Client: The target is glyoxalase from Streptomyces lydicus: MTVLKTYARLWTEDLDRALPLLQQLTGAQLDLRLAFQDVELAALGNFLVIAGPAEERAKYAHASATVVVEDLDDLQTTLKAADATVTTPATAGPTGRFLYARHVDGAEIEYVEWAPELRRRLLGR

The starting nanobody is: QVQLVESGGALVQPGGSLRLSCAASGFTNGLYTMRWYRQAPGKEREWVAGMVILTGFTSYEDSVKGRFTISRDDARNTVYLQMNSLKPEDTAVYYCNVLSERSYWGQGTQVTVSS

In silico complex, binder last:
């Protein structure tokens, strides 16, 4: 199975303001909370919350979801065979490697391959 | 209880080097980001460098890239900021920050780059 986890993206000014309702709704523990430059990211249940100043978080508004996959190279091959366009090539990021792709229907998705240590921590394998 | 202790701030000449340390205690997991911020007199506090502890991923503000290096010693739960080729504009109070379930800040350590 290529997909390990799917996150719906949410955007906010302040993670601490946004997270309590999501914790109540999901009943989940916070999977991770990290910072990259001037934005903060939190994964909770099936939500990825992106927080920061409006200008900074707007850089992430083009993609509707973050999808964690087992193998980013295999995923990219599948996407290209389905005529999706890779809009950001595979790049090292804070949780592993990522790319962005636009599907033929216009949806844009971030695809992530977690570093092995993080995958084991969050999924137990 | 969570504690962050910075050390290593000093007066140095332009072109010199300095290593800052941030010792972190009271954290029970490795899912956190350690960051260095700095604040010069009369300026807003700015992000300088960060490391995602679990993955080792590092990032730097553009003006310090190639001059500053963030590293860690897991045995001591300590993160370092090696600052090389220091310039007068690097003069600031440097703060350690840990982001886990919430944000934690150290007390700051003064770095002064002057002839």
């Amino acid at each position: 199975m290529t997909v390990l986890k799917t996150y719906a993206r949410l955007w906010t000014e302040d993670l601490d303001r946004a997270l309590p309702l999501l914790q109540q709704l999901t009943g989940a523990q916070l999977d991770l909370r990290l910072a990259f430059q001037d934005v903060e990211l939190a994964a909770l249940g099936n939500f990825l919350v992106i927080a920061g100043p409006a200008e900074e978080r707007a850089k992430y508004a083009h993609a509707s979801a973050t999808v964690v996959v087992e193998d980013l190279d295999d995923l990219q091959t599948t996407l290209k065979a389905a005529d999706a366009t890779v809009t950001t090539p595979a790049t090292a990021g804070p949780t592993g490697r990522f790319l962005y792709a636009r599907h033929v229907d216009g949806a844009e998705i971030e695809y992530v391959e977690w570093a092995p240590e993080l995958r084991r921590r969050l999924l137990g394998r | 209880q969570v504690q962050l202790v910075e050390s290593g701030g000093a007066l140095v000449q332009p072109g010199g080097s300095l290593r800052l340390s941030c010792a972190a205690s009271g954290f029970t997991n490795g899912l956190y980001t350690m960051r260095w911020y700095r604040q010069a007199p009369g300026k807003e506090r700015e992000w300088v460098a960060g490391m995602v502890i679990l993955t080792g991923f590092t990032s730097y503000e553009d003006s310090v890239k190639g001059r500053f290096t963030i590293s860690r010693d897991d045995a001591r739960n300590t993160v370092y900021l090696q600052m090389n080729s220091l310039k007068p504009e690097d003069t600031a109070v440097y703060y350690c920050n840990v982001l886990s379930e919430r944000s934690y800040w150290g007390q700051g350590t003064q770095v002064t780059v002057s002839s």

Consultant: All structures and binding changes here are computed predictions, not laboratory measurements.

Client: Numbering sequentially along each chain, binder T33 in CDR1 touches target A35 and hydrogen-bonds to its backbone. How would affinity compare with T33→L?

Consultant: Predicted affinity is far lower, and no reliable pose emerges. Leucine is bulkier and lacks the hydroxyl, so it probably forfeits a snug polar anchor.

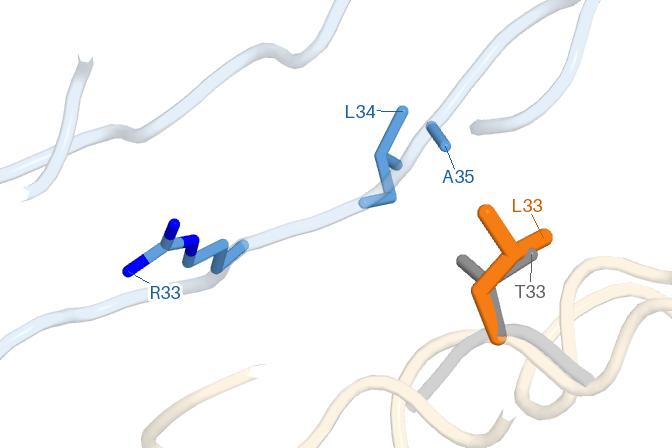
T33→L, laid onto the earlier pose beside target R33, L34 and A35, with the old side chain gray, the new orange and the target blue. Each close-up shows one of several predicted models, with close polar atoms joined by dashes; the text follows the consensus of the predictions, so the two can differ.

Client: Binder N29 rests against target R121, and F57 against target F36, A92, G93 and P94. Does N29→R/F57→Y tighten or loosen binding?

Consultant: Seemingly neither, as modelled. R29 only grazes R121, while Y57 keeps all those neighbours except A92. Either aromatic ring appears to serve.

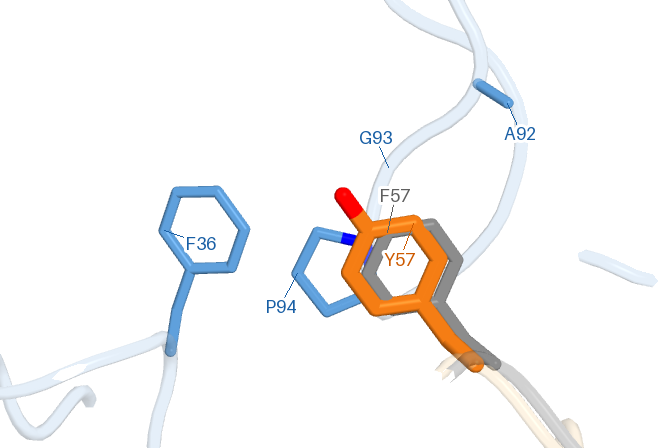
F57→Y beside target F36, A92, G93 and P94.

Client: Binder R35 touches target A35 and forms a salt bridge with target E40, while S100 brushes target R33. Does R35→M/S100→K leave affinity intact?

Consultant: No, predicted affinity drops sharply, with no dependable pose. Methionine cannot make the salt bridge, and lysine may repel R33. Either could be responsible.

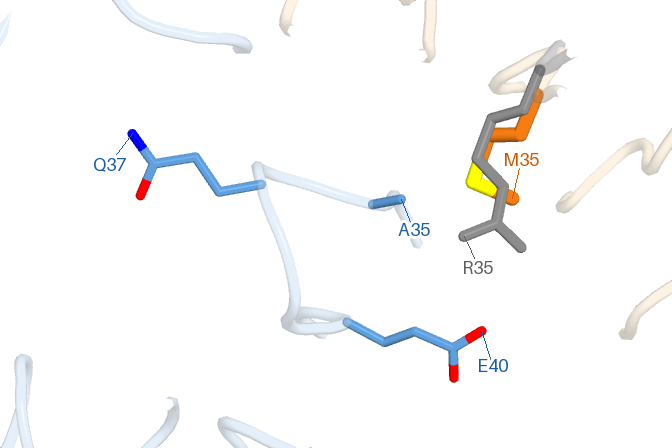
R35→M beside target A35, Q37 and E40.

Client: Binder G30 skims target R121, and L99 in CDR3 lies against target R33, L34, A35 and E40. How does G30→R/L99→D affect the bound state?

Consultant: Its predicted stability is about the same. R30 has no lasting contact, and D99 touches only the like-charged E40. Binder R35 loses its salt bridge, and binder E101 its backbone hydrogen bond to R33. These losses leave the neutral outcome unexplained.

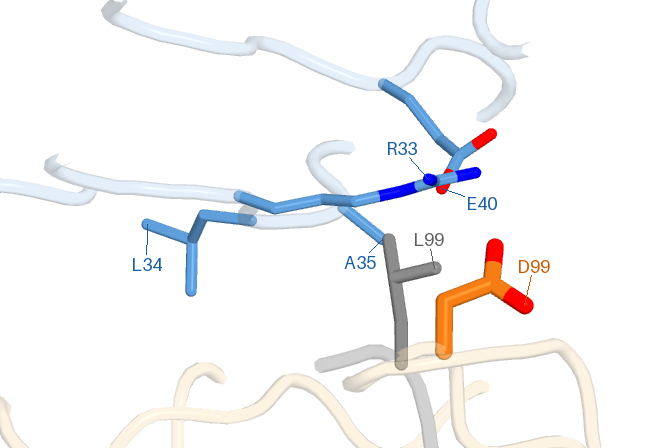
L99→D beside target R33, L34, A35 and E40.

Client: Binder L31 in CDR1 leans on target R121. Does L31→F damage binding?

Consultant: It doesn't; predicted binding is stable. The ring also reaches target L32, L34 and L118, but more contact brings no evident benefit.

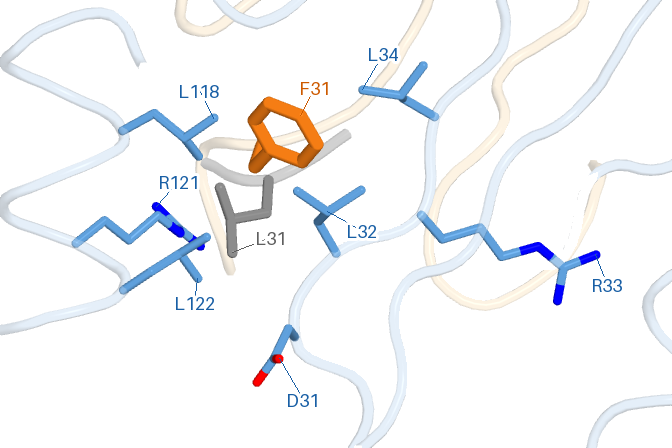
L31→F beside target L32, L34, L118 and R121.

Client: Binder S59 in CDR2 has no persistent target contact. How would affinity compare with S59→I?

Consultant: It is predicted to be far lower, without a trustworthy pose. No lost contact explains this, though a bulkier, nonpolar side chain might disturb its surroundings. The starting sequence remains the working design.

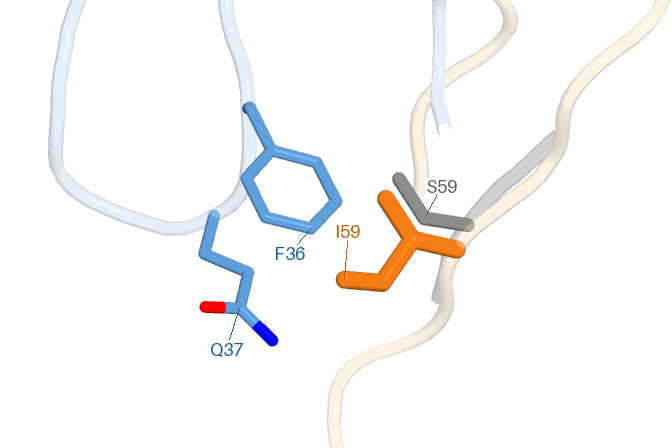
S59→I beside target F36 and Q37.

Client: Binder L54 in CDR2 meets E117 and L118 on a target helix. Does L54→I tighten or loosen binding?

Consultant: It tightens, by the look of the prediction, and this becomes the working design. I54 keeps both contacts and adds target R121. Branching nearer the backbone may fit this helix better.

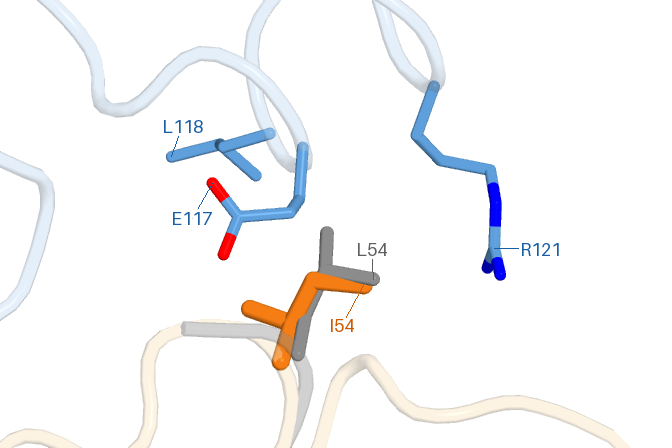
L54→I beside target E117, L118 and R121.

Client: Binder R102 in CDR3 only grazes target R33. Does R102→Y leave affinity intact?

Consultant: Yes, predicted affinity is intact. Y102 makes no sustained contact, suggesting a peripheral position. The substitution is not kept.

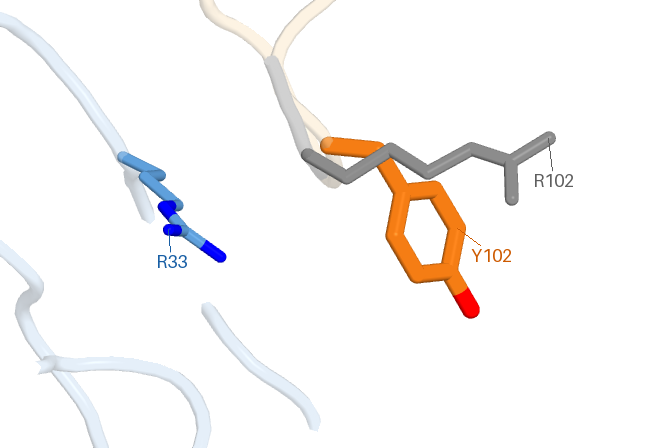
R102→Y beside target R33.

Client: In the working design, V52 of CDR2 touches target L34 and P94. What does V52→W do to the bound state?

Consultant: The modelled bound state is destabilised. W52 contacts target L32, R33 and L34 but leaves P94. Binder W47 also loses target Q37, and binder F57 loses target A92, so the large ring probably displaces neighbouring packing.

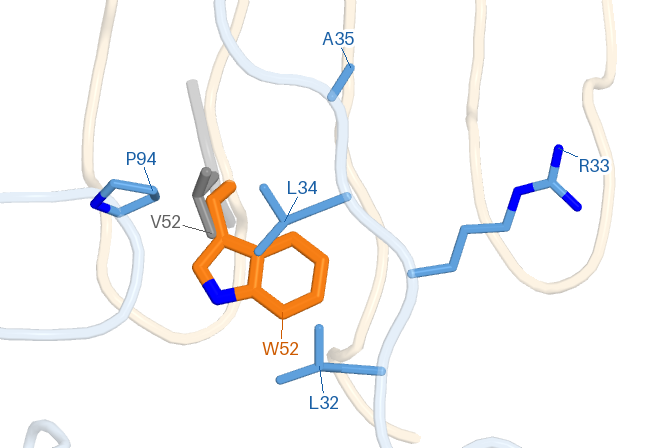
V52→W beside target L32, R33, L34, A35 and P94.

Client: Binder G30 and S100 hardly reach target R121 and R33, respectively. Does G30→D/S100→N damage binding?

Consultant: It doesn't; predicted binding improves, and both substitutions join the working design. D30 forms a salt bridge with R121, while N100 still only brushes R33. The new polar contact may help, but neither substitution can take the credit alone.

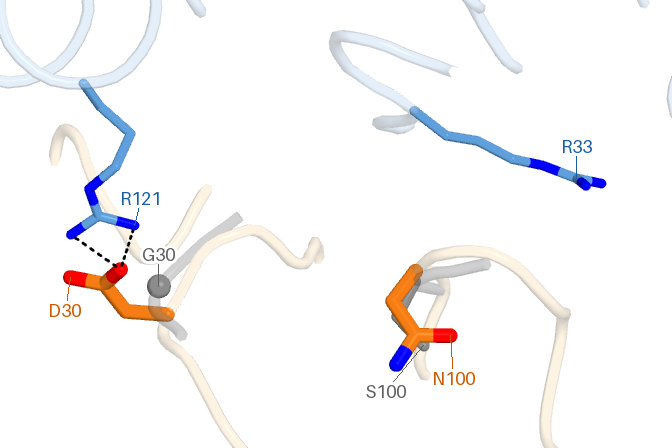
G30→D/S100→N beside target R33 and R121.

Client: Binder I54 sits against target E117, L118 and R121. How would affinity compare with I54→T?

Consultant: Predicted affinity is lower. T54 retains only a faint touch on L118. Threonine branches like isoleucine but is smaller and polar, so it probably covers the helix poorly.

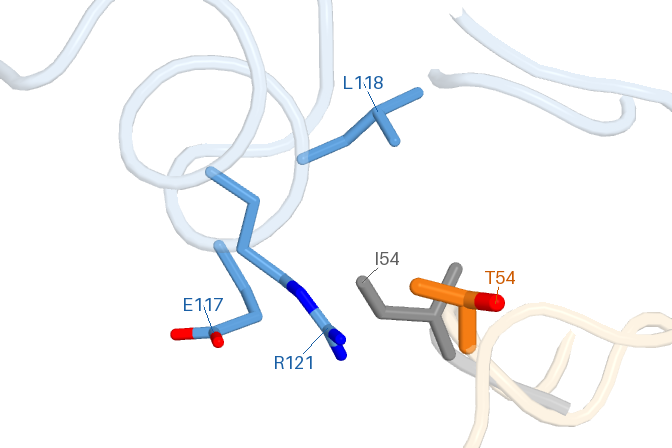
I54→T beside target E117, L118 and R121.

Client: Binder E101 in CDR3 hydrogen-bonds through its backbone to target R33. Does E101→D tighten or loosen binding?

Consultant: Neither, in the prediction. The bond persists, presumably because a backbone contact depends little on side-chain length. E101 stays.

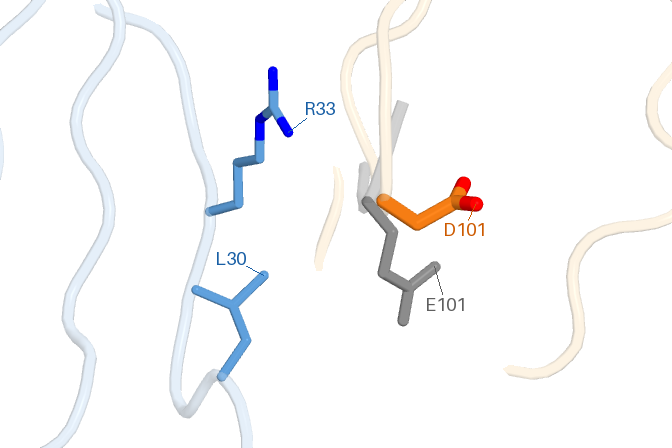
E101→D beside target L30 and R33.

Client: Binder L99 covers target strand residues R33, L34, A35 and E40. Does L99→V leave affinity unchanged?

Consultant: No, predicted affinity increases greatly, and V99 enters the working design. It keeps the same neighbours, while binder S103 gains a hydrogen bond to E40. The shorter side chain may let CDR3 settle closer.

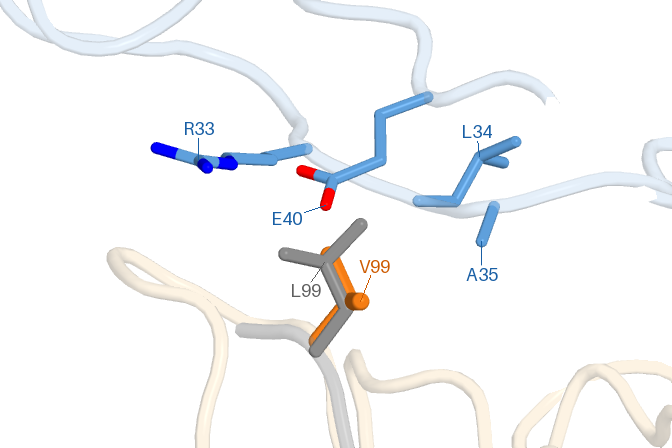
L99→V beside target R33, L34, A35 and E40.

Client: With binder V99 now on that patch, how does V99→N affect the bound state?

Consultant: It is strongly destabilised in the prediction. N99 touches target A35 and hydrogen-bonds to target E40, but loses target R33 and L34, and binder S103's bond disappears. The amide seems a poor replacement for valine's close fit.

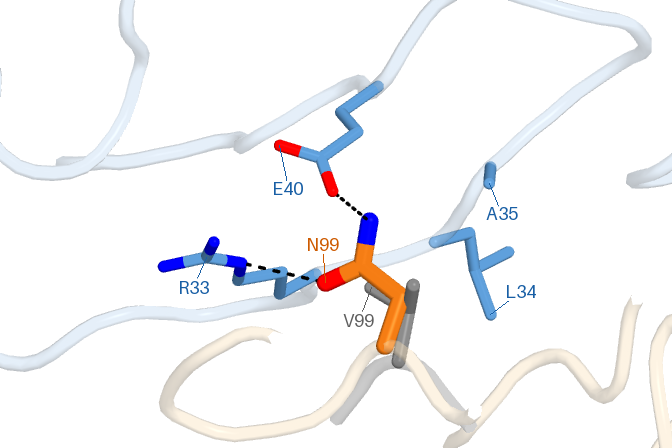
V99→N beside target R33, L34, A35 and E40.

Client: Starting again from valine on those strands, does V99→W damage binding?

Consultant: It does; predicted binding suffers badly. W99 keeps valine's neighbours and adds target L15, but binder S103 again loses target E40. Its bulk may prop CDR3 away, so being hydrophobic is apparently insufficient.

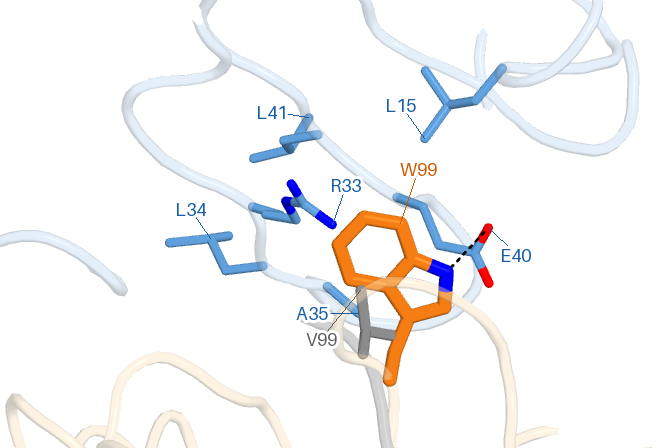
V99→W beside target L15, R33, L34, A35 and E40.

Client: Binder D30 has a salt bridge with target R121. How would affinity compare with D30→E?

Consultant: Predicted affinity is comparable. E30 scarcely meets R121, while binder L31 gains target L32. The bridge may be dispensable, or its loss offset. D30 stays.

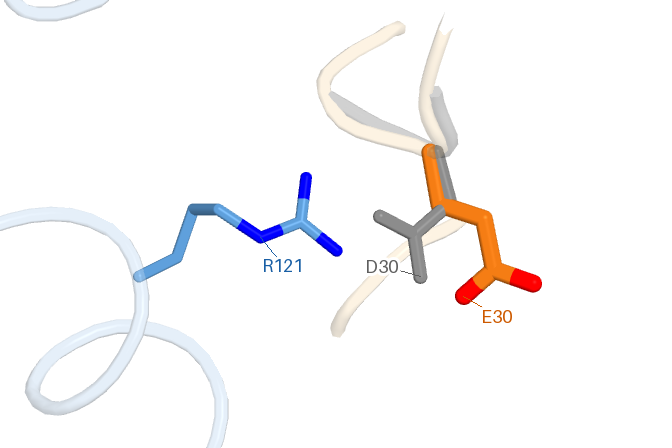
D30→E beside target R121.

Client: At that same salt bridge, does D30→N tighten or loosen binding?

Consultant: Seemingly neither, as computed, so D30 remains. N30 hydrogen-bonds to target E117 and R121, and binder L31 trades target R121 for L32. Neutral polar contacts appear able to replace the charge pair.

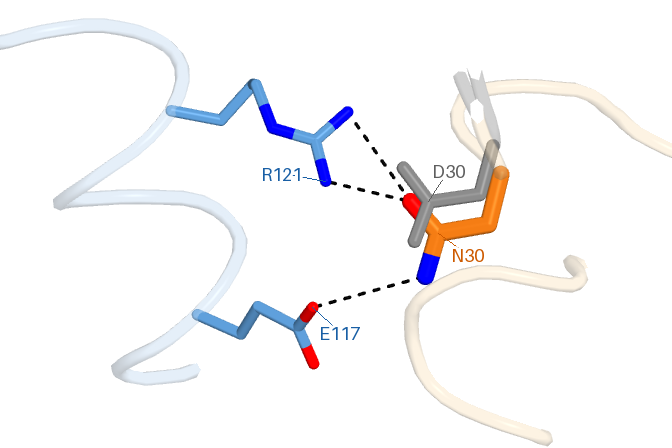
D30→N beside target E117 and R121.

Client: Which design is best overall?

Consultant: The one carrying G30→D/L54→I/L99→V/S100→N, which has a confidently modelled interface and far better predicted binding than the start: QVQLVESGGALVQPGGSLRLSCAASGFTNDLYTMRWYRQAPGKEREWVAGMVIITGFTSYEDSVKGRFTISRDDARNTVYLQMNSLKPEDTAVYYCNVVNERSYWGQGTQVTVSS

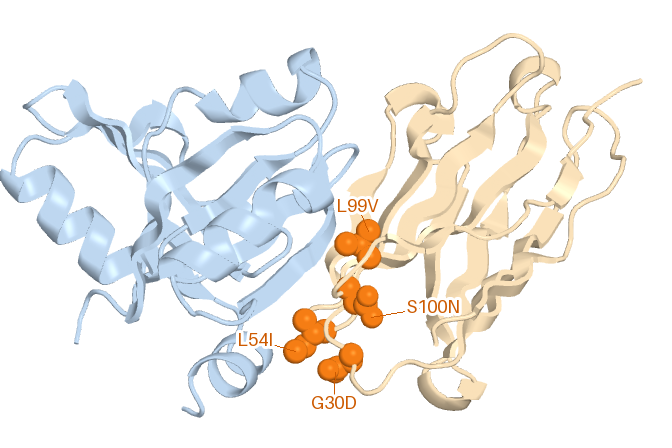
The final complex, with the target pale blue, the binder pale orange and the substituted side chains as orange spheres.

Client: What does this target want from a binder?

Consultant: The predictions favor closely fitted nonpolar side chains: valine at binder 99 on the target strands around A35 and E40, isoleucine at 54 on the target helix, and valine at 52 beside target P94. An aromatic ring at binder 57 covers target F36, G93 and P94.

They also favor keeping the surrounding polar contacts. Binder T33, R35 and T55 bond to the backbones of target A35, Q37 and P94, respectively, and binder R35 and S103 both engage target E40. In the binder's framework, Y37 bonds to target D38, while W47 lies against target Q37 and D38. Binder 30 accepts aspartate, glutamate or asparagine near target R121, and binder 101 takes either acid.

The predictions disfavor tryptophan at binder 52 or 99, asparagine at 99, threonine at 54, leucine at 33, isoleucine at 59, and the R35→M/S100→K pair. Shape appears to matter more than simply touching more of the target.